The target was the protein phosphatase 5 catalytic subunit, represented by this sequence: AKDYENAIKFYSQAIELNPSNAIYYGNRSLAYLRTECYGYALADATRAIELDKKYIKGYYRRAASNMALGKFRAALRDYETILSGSVGQGEGPGP

The starting binder was a nanobody, numbered here sequentially along its chain: QVQLQESGGGLVQAGGSLRLSCAASGRTFSIEVVGWFRQAPGKEREFVAAILISSGSTNYADSVKGRFTISRDNAKNTVYLQMNSLKPEDTAVYYCAAVTDLYSPSPHTYWGQGTQVTVSS

Folding the sequences together gives this model.
């Protein structure tokens, strides 16, 4: 728990220095998820996606946040995005 | 690790029905969502249906609503796609896919190998 509280402090300081880095918001979102701050996690995941529509982990963070908040249809839309590869990642089916 | 195996594909006349199965093995307790996708020759892979494993909530592509039903049997770690009123346009390789480990720094996506569905007129 203390590791995630320290992560929140670190990424908050990083965001003050560079507020356009999607990864900082994605990582803070994960730390908020692990400390059960789901509203804050949702906001950070949303911000990360706004900054970089191809940041696949942002969609994972938003889906997790919405699942925890009981917003299952919203989470499903993000899972569809992840699975379809619409963020340019190209997670293709095998074979 | 999660492994997914589709089954139930085949040749069917238009208007007919098929049920596809997606059997999961490995760390199945970590699966959050299972979806079905399909890809016809020369076309992009497209979403068909998905189900949240914990809640049972579902979503469908508009082209299959009212004809296809996704369901789950958590005791068997299997997700089904019941396909009714099949049309030649449904002809494709059908893939199941899963997302796991949602709260991990590195969540994972897994895909099955696919099962062919062919709908003749």
């Amino acid at each position: 728990a203390k590791d995630y509280e320290n992560a929140i402090k670190f990424y908050s300081q990083a965001i003050e220095l560079n507020p356009s880095n999607a990864i900082y918001y994605g990582n803070r979102s994960l730390a908020y998820l692990r400390t059960e701050c789901y509203g804050y996690a949702l906001a950070d995941a949303t911000r990360a996606i706004e900054l970089d529509k191809k940041y696949i982990k942002g969609y994972y963070r938003r889906a997790a946040s919405n699942m925890a908040l009981g917003k299952f249809r919203a989470a499903l839309r993000d899972y569809e995005t992840i699975l379809s590869g619409s963020v340019g990642q190209g997670e293709g089916p095998g074979p | 690790q999660v492994q997914l195996q589709e089954s139930g594909g085949g040749l069917v006349q238009a208007g007919g029905s098929l049920r596809l199965s997606c059997a999961a093995s490995g760390r199945t307790f970590s699966i959050e969502v299972v979806g079905w996708f399909r890809q016809a020759p020369g076309k992009e892979r497209e979403f068909v249906a998905a189900i949240l494993i914990s809640s049972g909530s579902t979503n469908y592509a508009d082209s299959v609503k009212g004809r296809f039903t996704i369901s789950r049997d958590n005791a068997k770690n299997t997700v089904y796609l019941q396909m009714n009123s099949l049309k030649p346009e449904d002809t494709a390789v059908y893939y199941c896919a899963a997302v796991t480990d949602l709260y991990s720094p590195s969540p994972h996506t897994y895909w099955g190998q696919g099962t062919q569905v062919t709908v003749s007129s």

All structures and effects of sequence changes came from computational prediction, and none was measured.

## Design 1: V33I+P107D

In the starting binder, Val33 of CDR1 lay against target Tyr79, and Pro107 of CDR3 against target Tyr60. Changing both brought a large predicted loss, and the starting sequence remained the baseline. The complex could not be modelled reliably. A charge beside an aromatic ring may have been costly, but so may the extra bulk at position 33.

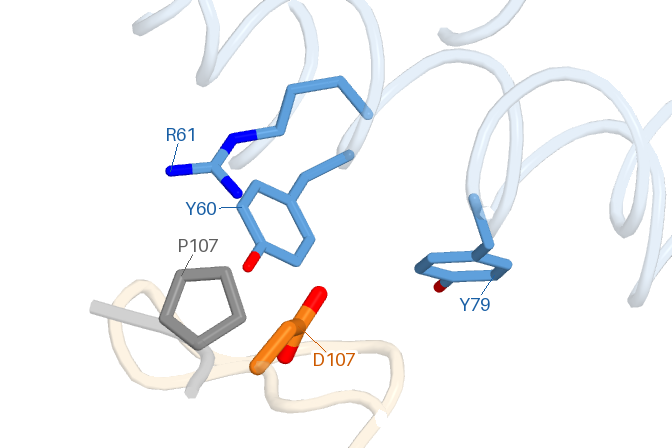
P107D is shown with target Tyr60, Arg61 and Tyr79, the old side chain in gray, the new one in orange and target residues in blue. Each close-up shows one of several predicted models, with close polar atoms joined by dashes; the description keeps to bonds found in a majority of the models.

## Design 2: L102I

Leu102 in CDR3 touched target Ala64 and Tyr79. With its isomer isoleucine there, predicted binding was improved, and this design became the baseline. Ile102 kept both partners and added target Tyr60, while binder Ala97 met target Leu83. Branching closer to the backbone probably fitted this nonpolar surface better.

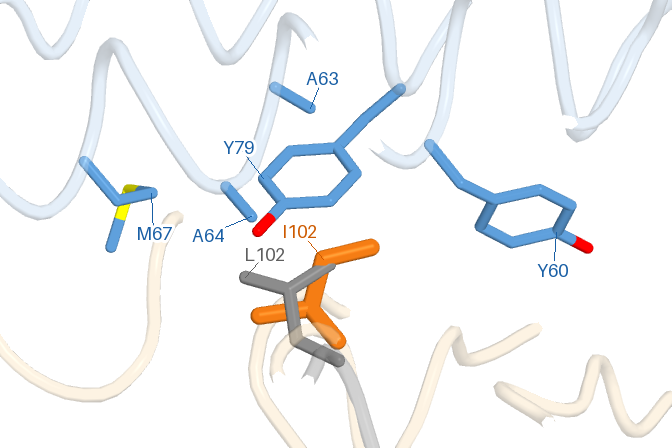
L102I is shown among target Tyr60, Ala64, Met67 and Tyr79.

## Design 3: V99R

Arginine replaced Val99, a CDR3 residue nestled among target Tyr60, Tyr79 and Leu83. The change was predicted to weaken binding severely and was dropped. No dependable binding arrangement emerged. A long, charged side chain probably could neither fit nor stay hydrated in the hydrophobic space that valine had filled.

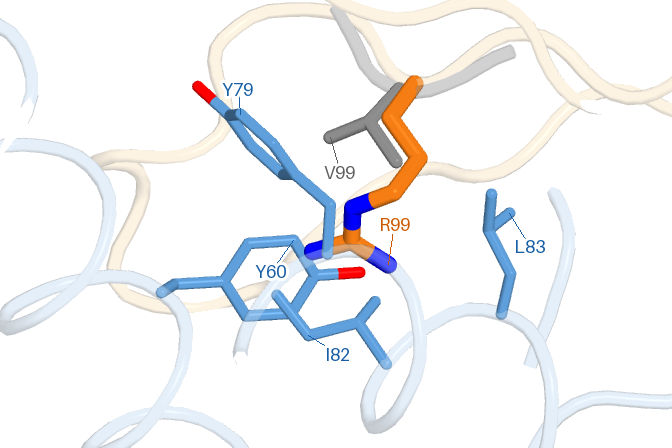
V99R is overlaid on the baseline's pose, beside target Tyr60, Tyr79, Ile82 and Leu83.

## Design 4: A50L

Ala50 in CDR2 only grazed target Leu76. Leucine at this position made a better predicted binder, which became the baseline. Leu50 reached target Leu76, Tyr79 and Glu80, and binder Ile102 exchanged target Tyr60 for Met67. The larger nonpolar side chain likely filled a gap along the target helix that a methyl group had left open.

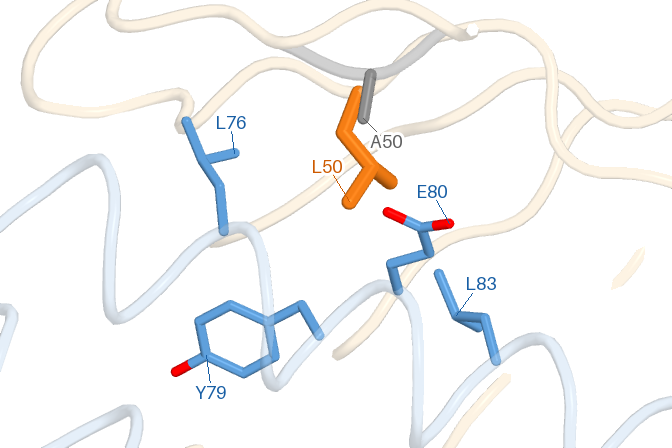
A50L is shown with target Leu76, Tyr79, Glu80 and Leu83.

## Design 5: I51F

The next CDR2 residue, Ile51, had only marginal contact with target Leu76. Predicted binding was essentially unchanged with phenylalanine, so the baseline stood. Phe51 found no lasting partner on the target, which suggested that added bulk here was not directed into the interface.

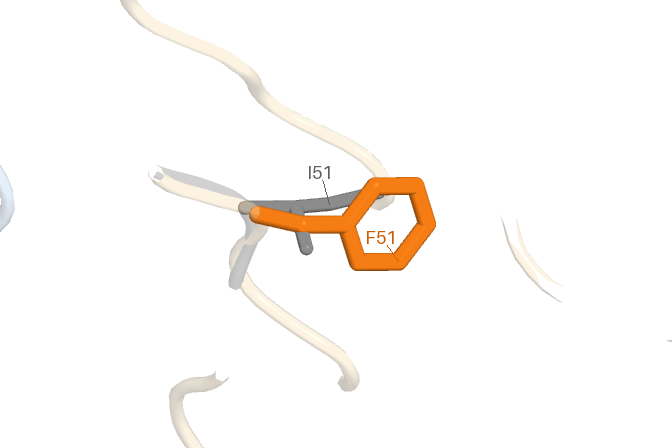
I51F is shown with no target residue near enough to be drawn.

## Design 6: T58A

Thr58 in CDR2, which brushed target Leu76, was trimmed to alanine. The design was neither clearly superior nor inferior by the score and was not kept. Ala58 skimmed target Arg73 and Leu76, and binder Ser57 lost touch with target Phe72. The threonine hydroxyl apparently contributed little.

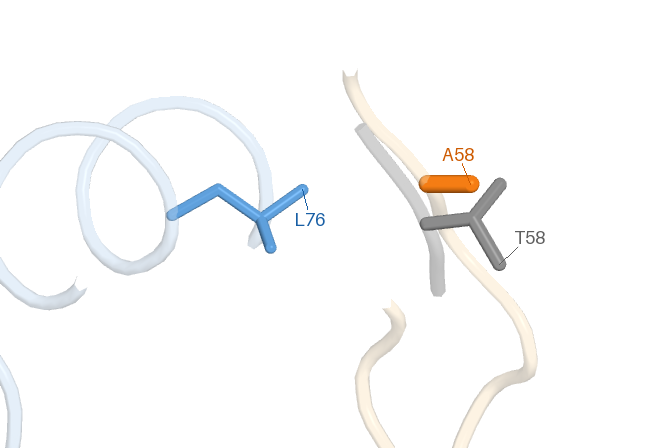
T58A is shown beside target Leu76.

## Design 7: L52Y+T109H

Leu52 in CDR2 sat among target Met67, Phe72, Leu76 and Tyr79, while Thr109 in CDR3 touched target Leu83 and hydrogen-bonded to Glu91. The double change gave a much poorer predicted binder and was discarded.

Tyr52 retained only Met67 and Tyr79. Nearby, binder Leu50 lost target Tyr79 and Glu80, and binder Ser55 lost target Phe72. His109 hydrogen-bonded to target Tyr60, made a backbone bond with Glu91 and lay against Ile82, Leu83, Gln89 and Gly90, while framework Arg45 reached target Ser84 and Pro95. These additions may have failed to offset the disturbed CDR2 packing, though neither change was tested alone.

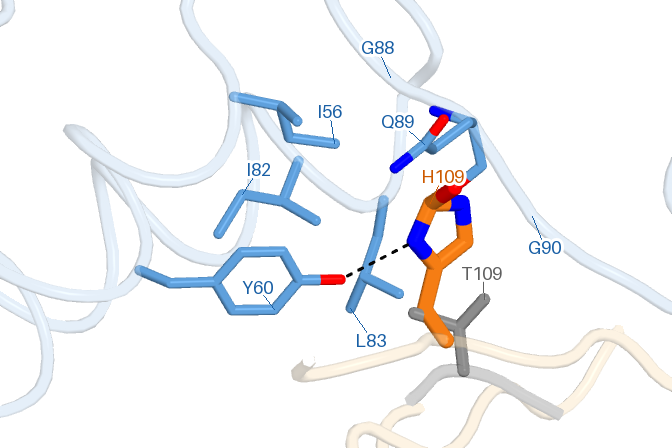
T109H is shown with target Tyr60, Ile82, Leu83, Gln89 and Gly90.

## Design 8: L52M

Binder Leu52, in its cluster of target Met67, Phe72, Leu76 and Tyr79, next became methionine. There was no clear predicted gain or loss, and leucine stayed. Met52 held all those partners except Tyr79, so a flexible nonpolar chain of similar size seemed an adequate substitute.

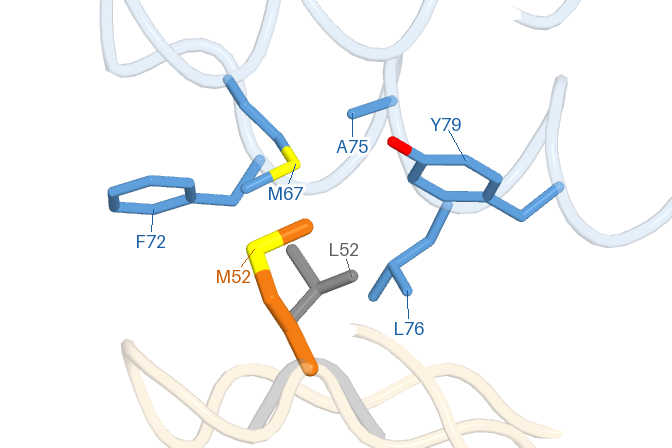
L52M is shown among target Met67, Phe72, Leu76 and Tyr79.

## Design 9: S57N

Ser57 in CDR2 rested against target Phe72. Asparagine left predicted binding about the same and was not carried forward. Asn57 touched the same ring, and its amide presumably offered that nonpolar surface no more than the hydroxyl had.

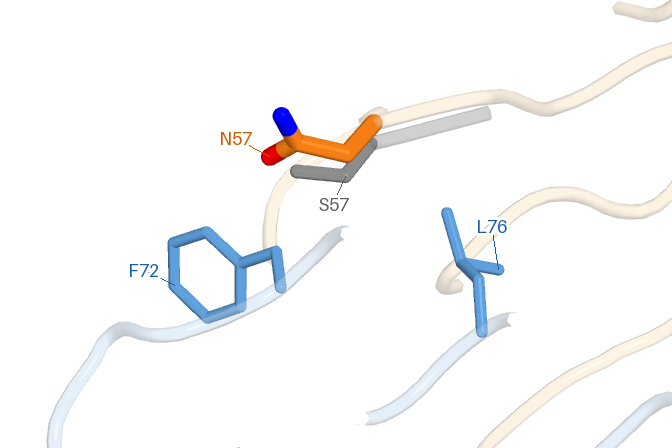
S57N is shown near target Phe72 and Leu76.

## Design 10: I51Y+L52D

Two CDR2 neighbours changed together: Ile51, at the fringe of target Leu76, and Leu52, which contacted target Met67, Phe72, Leu76 and Tyr79. Predicted binding was sharply reduced, and the baseline was retained. Tyr51 made no stable contact, Asp52 kept only Met67, and binder Ile102 lost that same target methionine. Since an aromatic ring had been tolerated at position 51, the likelier cause was the carboxylate at 52, which would be costly to bury in a hydrophobic patch.

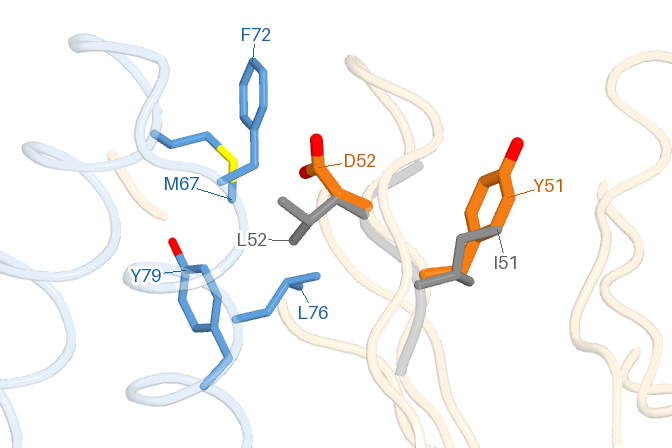
I51Y+L52D is shown with target Met67, Phe72, Leu76 and Tyr79.

## Design 11: L50F+Y103M

Binder Leu50 lay along target Leu76, Tyr79 and Glu80, and Tyr103 in CDR3 covered target Leu33 and Ala64. The design changing both was inferior by the score and was set aside. Phe50 added target Leu83. Met103 kept Leu33, lost Ala64 and met target Arg34, also through a backbone hydrogen bond. Binder Asn59 and Ile102 parted from target Leu76 and Met67, respectively. Crowding at 50 or removal of the ring at 103 could have been responsible.

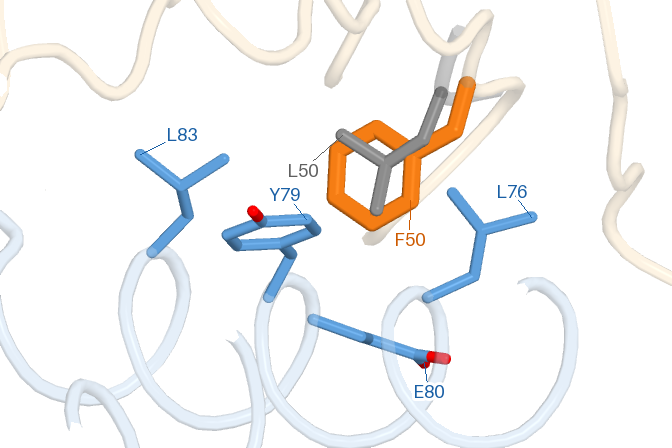
L50F is shown against target Leu76, Tyr79, Glu80 and Leu83.

## Design 12: N59E

In the baseline, Asn59 of CDR2 leaned on target Leu76. Glutamate was predicted neither to strengthen nor to weaken binding appreciably, and it was not adopted. Glu59 kept that contact, while binder Ser57 slipped off target Phe72. The new charge formed no salt bridge with nearby target Arg73 or Arg77, perhaps explaining the lack of benefit.

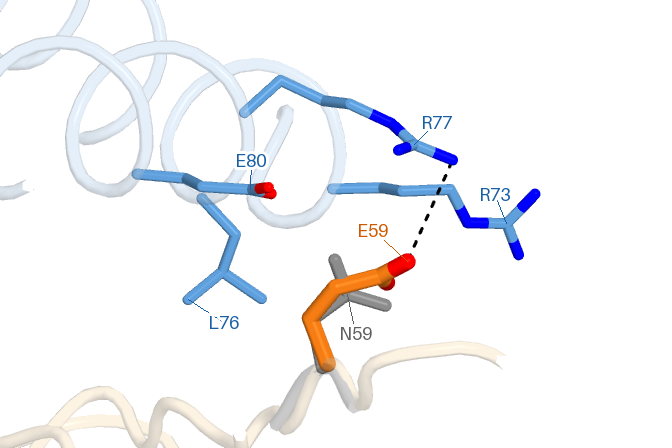
N59E is shown with target Arg73, Leu76, Arg77 and Glu80.

## Design 13: Y103F+S104G

Within CDR3, Tyr103 contacted target Leu33 and Ala64, and the Ser104 backbone hydrogen-bonded to target Arg61. Changing the pair produced a comparable predicted binder, leaving the baseline in place. Phe103 kept Ala64, lost Leu33 and made a backbone hydrogen bond to target Arg34, while binder Pro105 lost target Leu30 and Lys57. Gly104 preserved the bond to Arg61. Neither hydroxyl group appeared essential.

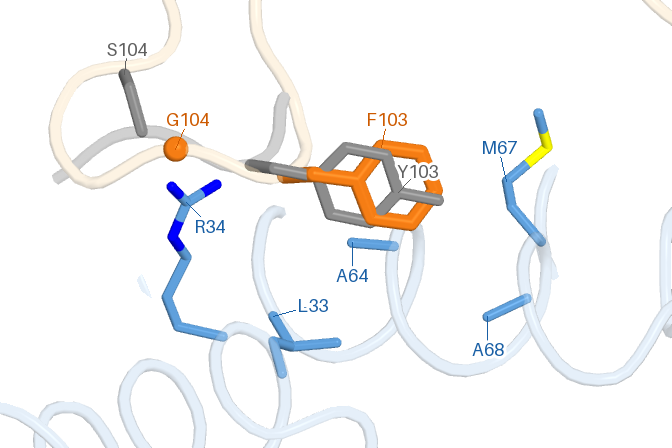
Y103F+S104G is shown near target Leu33, Arg34 and Ala64.

## Design 14: S104F

Binder Ser104, linked through its backbone to target Arg61, was then enlarged to phenylalanine. Predicted binding was little altered, and serine remained. Phe104 kept the bond and lay against target Arg34. Among other shifts, binder Thr58 and Asn59 gained hydrogen bonds to target Arg73, while binder Pro105 lost one to target Lys57. Position 104 probably accepted such different residues because its main interaction needed no side chain.

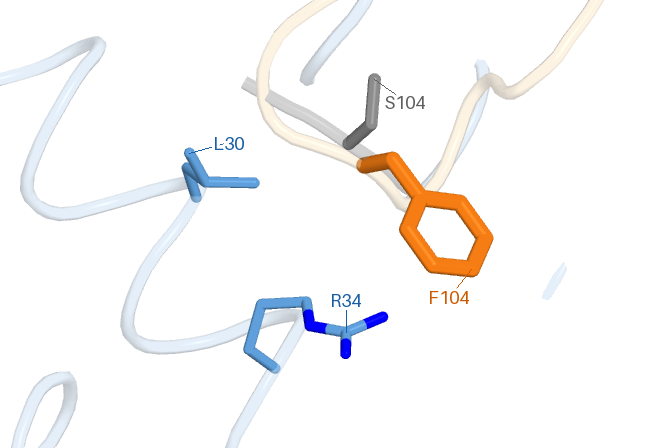
S104F is shown beside target Leu30 and Arg34.

## Design 15: T58Q

Glutamine offered a longer polar chain in place of binder Thr58, which scarcely reached target Leu76. The design was about level with the baseline by the score and did not replace it. Gln58 made the same faint contact. Together with T58A, this suggested a position too peripheral to matter much.

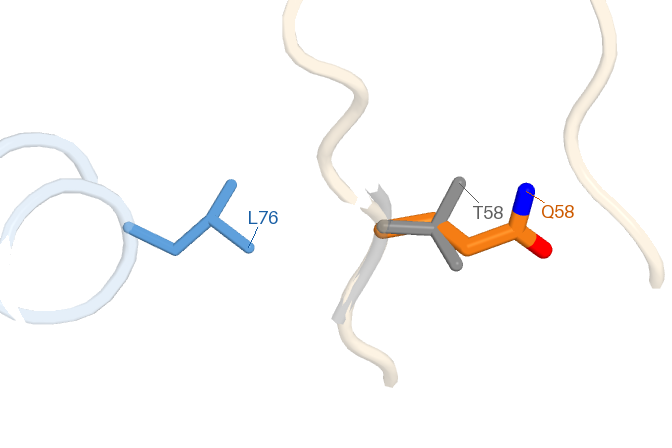
T58Q is shown next to target Leu76.

## Design 16: V33A+S55V

Val33 in CDR1 touched target Tyr79, and Ser55 in CDR2 touched target Phe72. Together the changes yielded a predicted gain, and both entered the baseline.

Ala33 and Val55 kept their respective partners. Binder Tyr103 gained a hydrogen bond to the backbone of target Ala64, whereas binder Ser57, Asn59 and Pro105 lost target Phe72, Leu76 and Lys57, respectively. Valine may have given Phe72 a more nonpolar neighbour, and alanine may have eased the fit around Tyr79, but their contributions could not be separated.

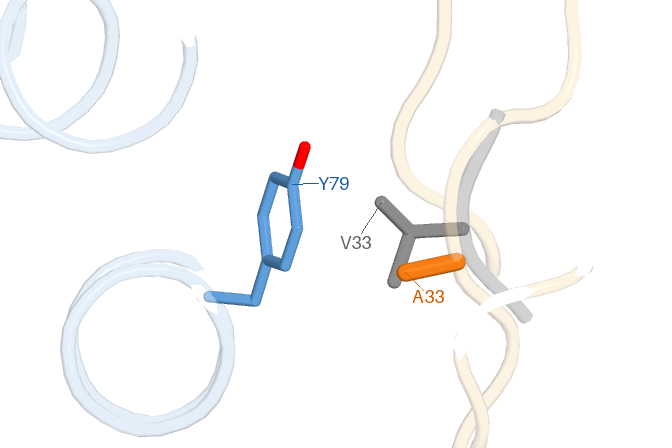
V33A is shown beside target Tyr79.

## Design 17: L50Q

Binder Leu50, in contact with target Leu76, Tyr79 and Glu80, became the similarly sized but polar glutamine. This was predicted to weaken binding, so leucine was retained. Gln50 touched Leu76 and hydrogen-bonded to its backbone but lost the other partners. The new bond probably did not repay the lost packing and the cost of stripping water from an amide.

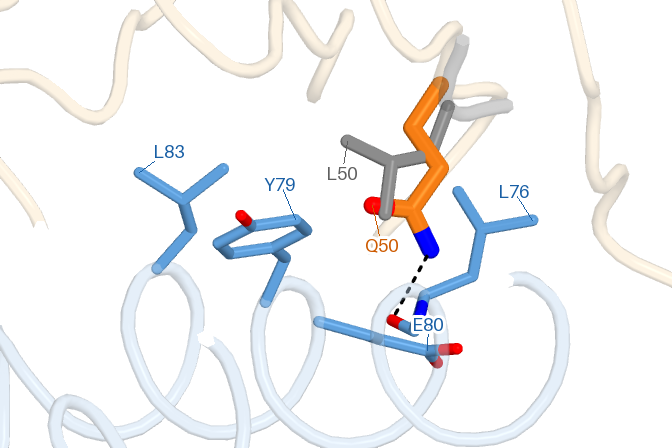
L50Q is shown with target Leu76, Tyr79, Glu80 and Leu83.

## Design 18: H108F

His108 in CDR3 made only glancing contact with target Tyr60. Phenylalanine there caused a large predicted loss and was rejected. The binder could not be placed on the target with confidence, and the histidine's sparse contacts did not explain the result. It may have helped to maintain the shape of the loop.

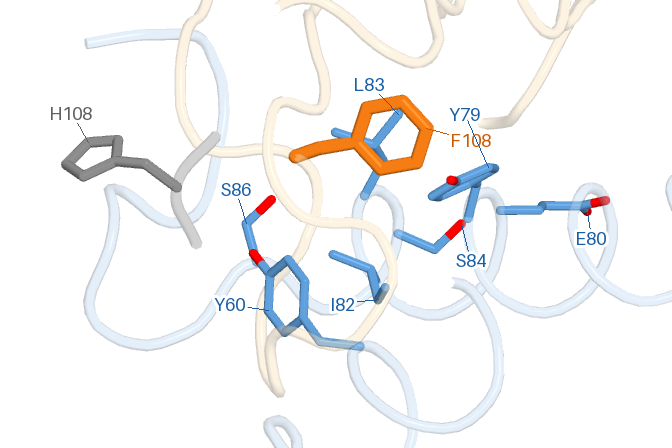
H108F is overlaid on the baseline's pose, with target Tyr60, Tyr79, Ile82 and Leu83.

## Design 19: P105G+P107W

In CDR3, Pro105 touched target Leu30 and made a backbone hydrogen bond to Arg61, while Pro107 rested on target Tyr60. Predicted binding was reduced when both were replaced, and the baseline held.

Gly105 was left with only faint contacts. Trp107 spread across target Ile56, Lys57, Tyr60, Ile82 and Pro93, and binder Asp101, Ser104 and Thr109 also found new partners. However, binder Ile102 came away from target Ala64, Met67 and Tyr79. Greater flexibility, the bulky indole or both may have rearranged the loop at the expense of its central packing.

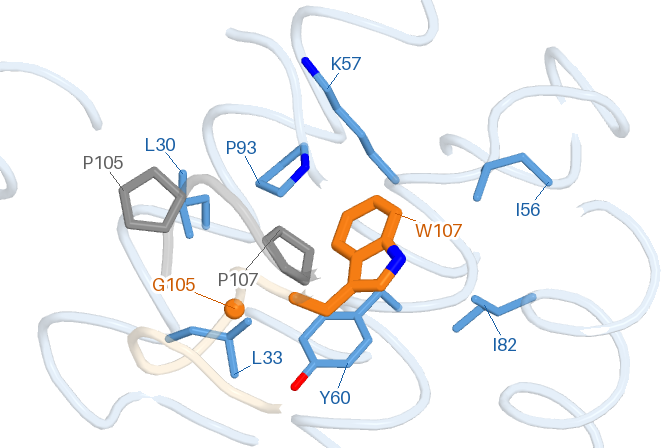
P105G+P107W is shown with target Leu30, Ile56, Lys57, Tyr60, Ile82 and Pro93.

## The final design and what the predictions favored

Design 16 was the best overall. Carrying V33A+A50L+S55V+L102I, it was a far better predicted binder than the starting nanobody, and its interface was modelled with confidence.

Final sequence: QVQLQESGGGLVQAGGSLRLSCAASGRTFSIEAVGWFRQAPGKEREFVALILISVGSTNYADSVKGRFTISRDNAKNTVYLQMNSLKPEDTAVYYCAAVTDIYSPSPHTYWGQGTQVTVSS

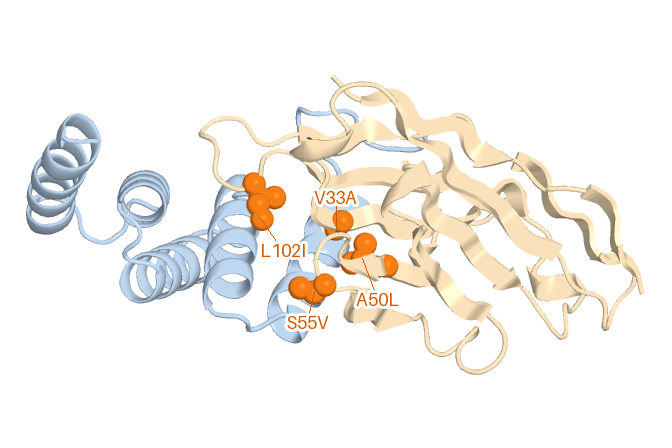
The whole final complex is shown with the target in pale blue, the binder in pale orange and the side chains that differ from the start as orange spheres.

The predictions favored closely fitting nonpolar side chains against the target's helical surface around Tyr79. In CDR2, that meant leucine at 50 and leucine or methionine at 52, facing target Leu76 and its neighbours. Alanine at 33 and valine at 55 were favored as a pair. In CDR3, Val99 and Ile102 covered target Tyr60, Ala64, Met67, Tyr79 and Leu83. Framework Phe37, Phe47 and Trp111 extended the interface around target Glu80 and Leu83, but were never varied.

The predictions also supported keeping an aromatic ring at binder position 103, the backbone hydrogen bonds from 104 and 105 to target Arg61, and His108. Pro105, Pro107 and Thr109 seemed worth preserving too, although, like Tyr103, they were only altered in paired changes. Binder positions 51, 57, 58, 59 and 104 tolerated changes without benefit.

The changes to avoid, by these predictions, were charged or polar groups at binder positions 50, 52 and 99 and, less certainly, large rings at 50, 52 and 107. Additional contacts and hydrogen bonds brought no predicted gain when the central hydrophobic packing was lost.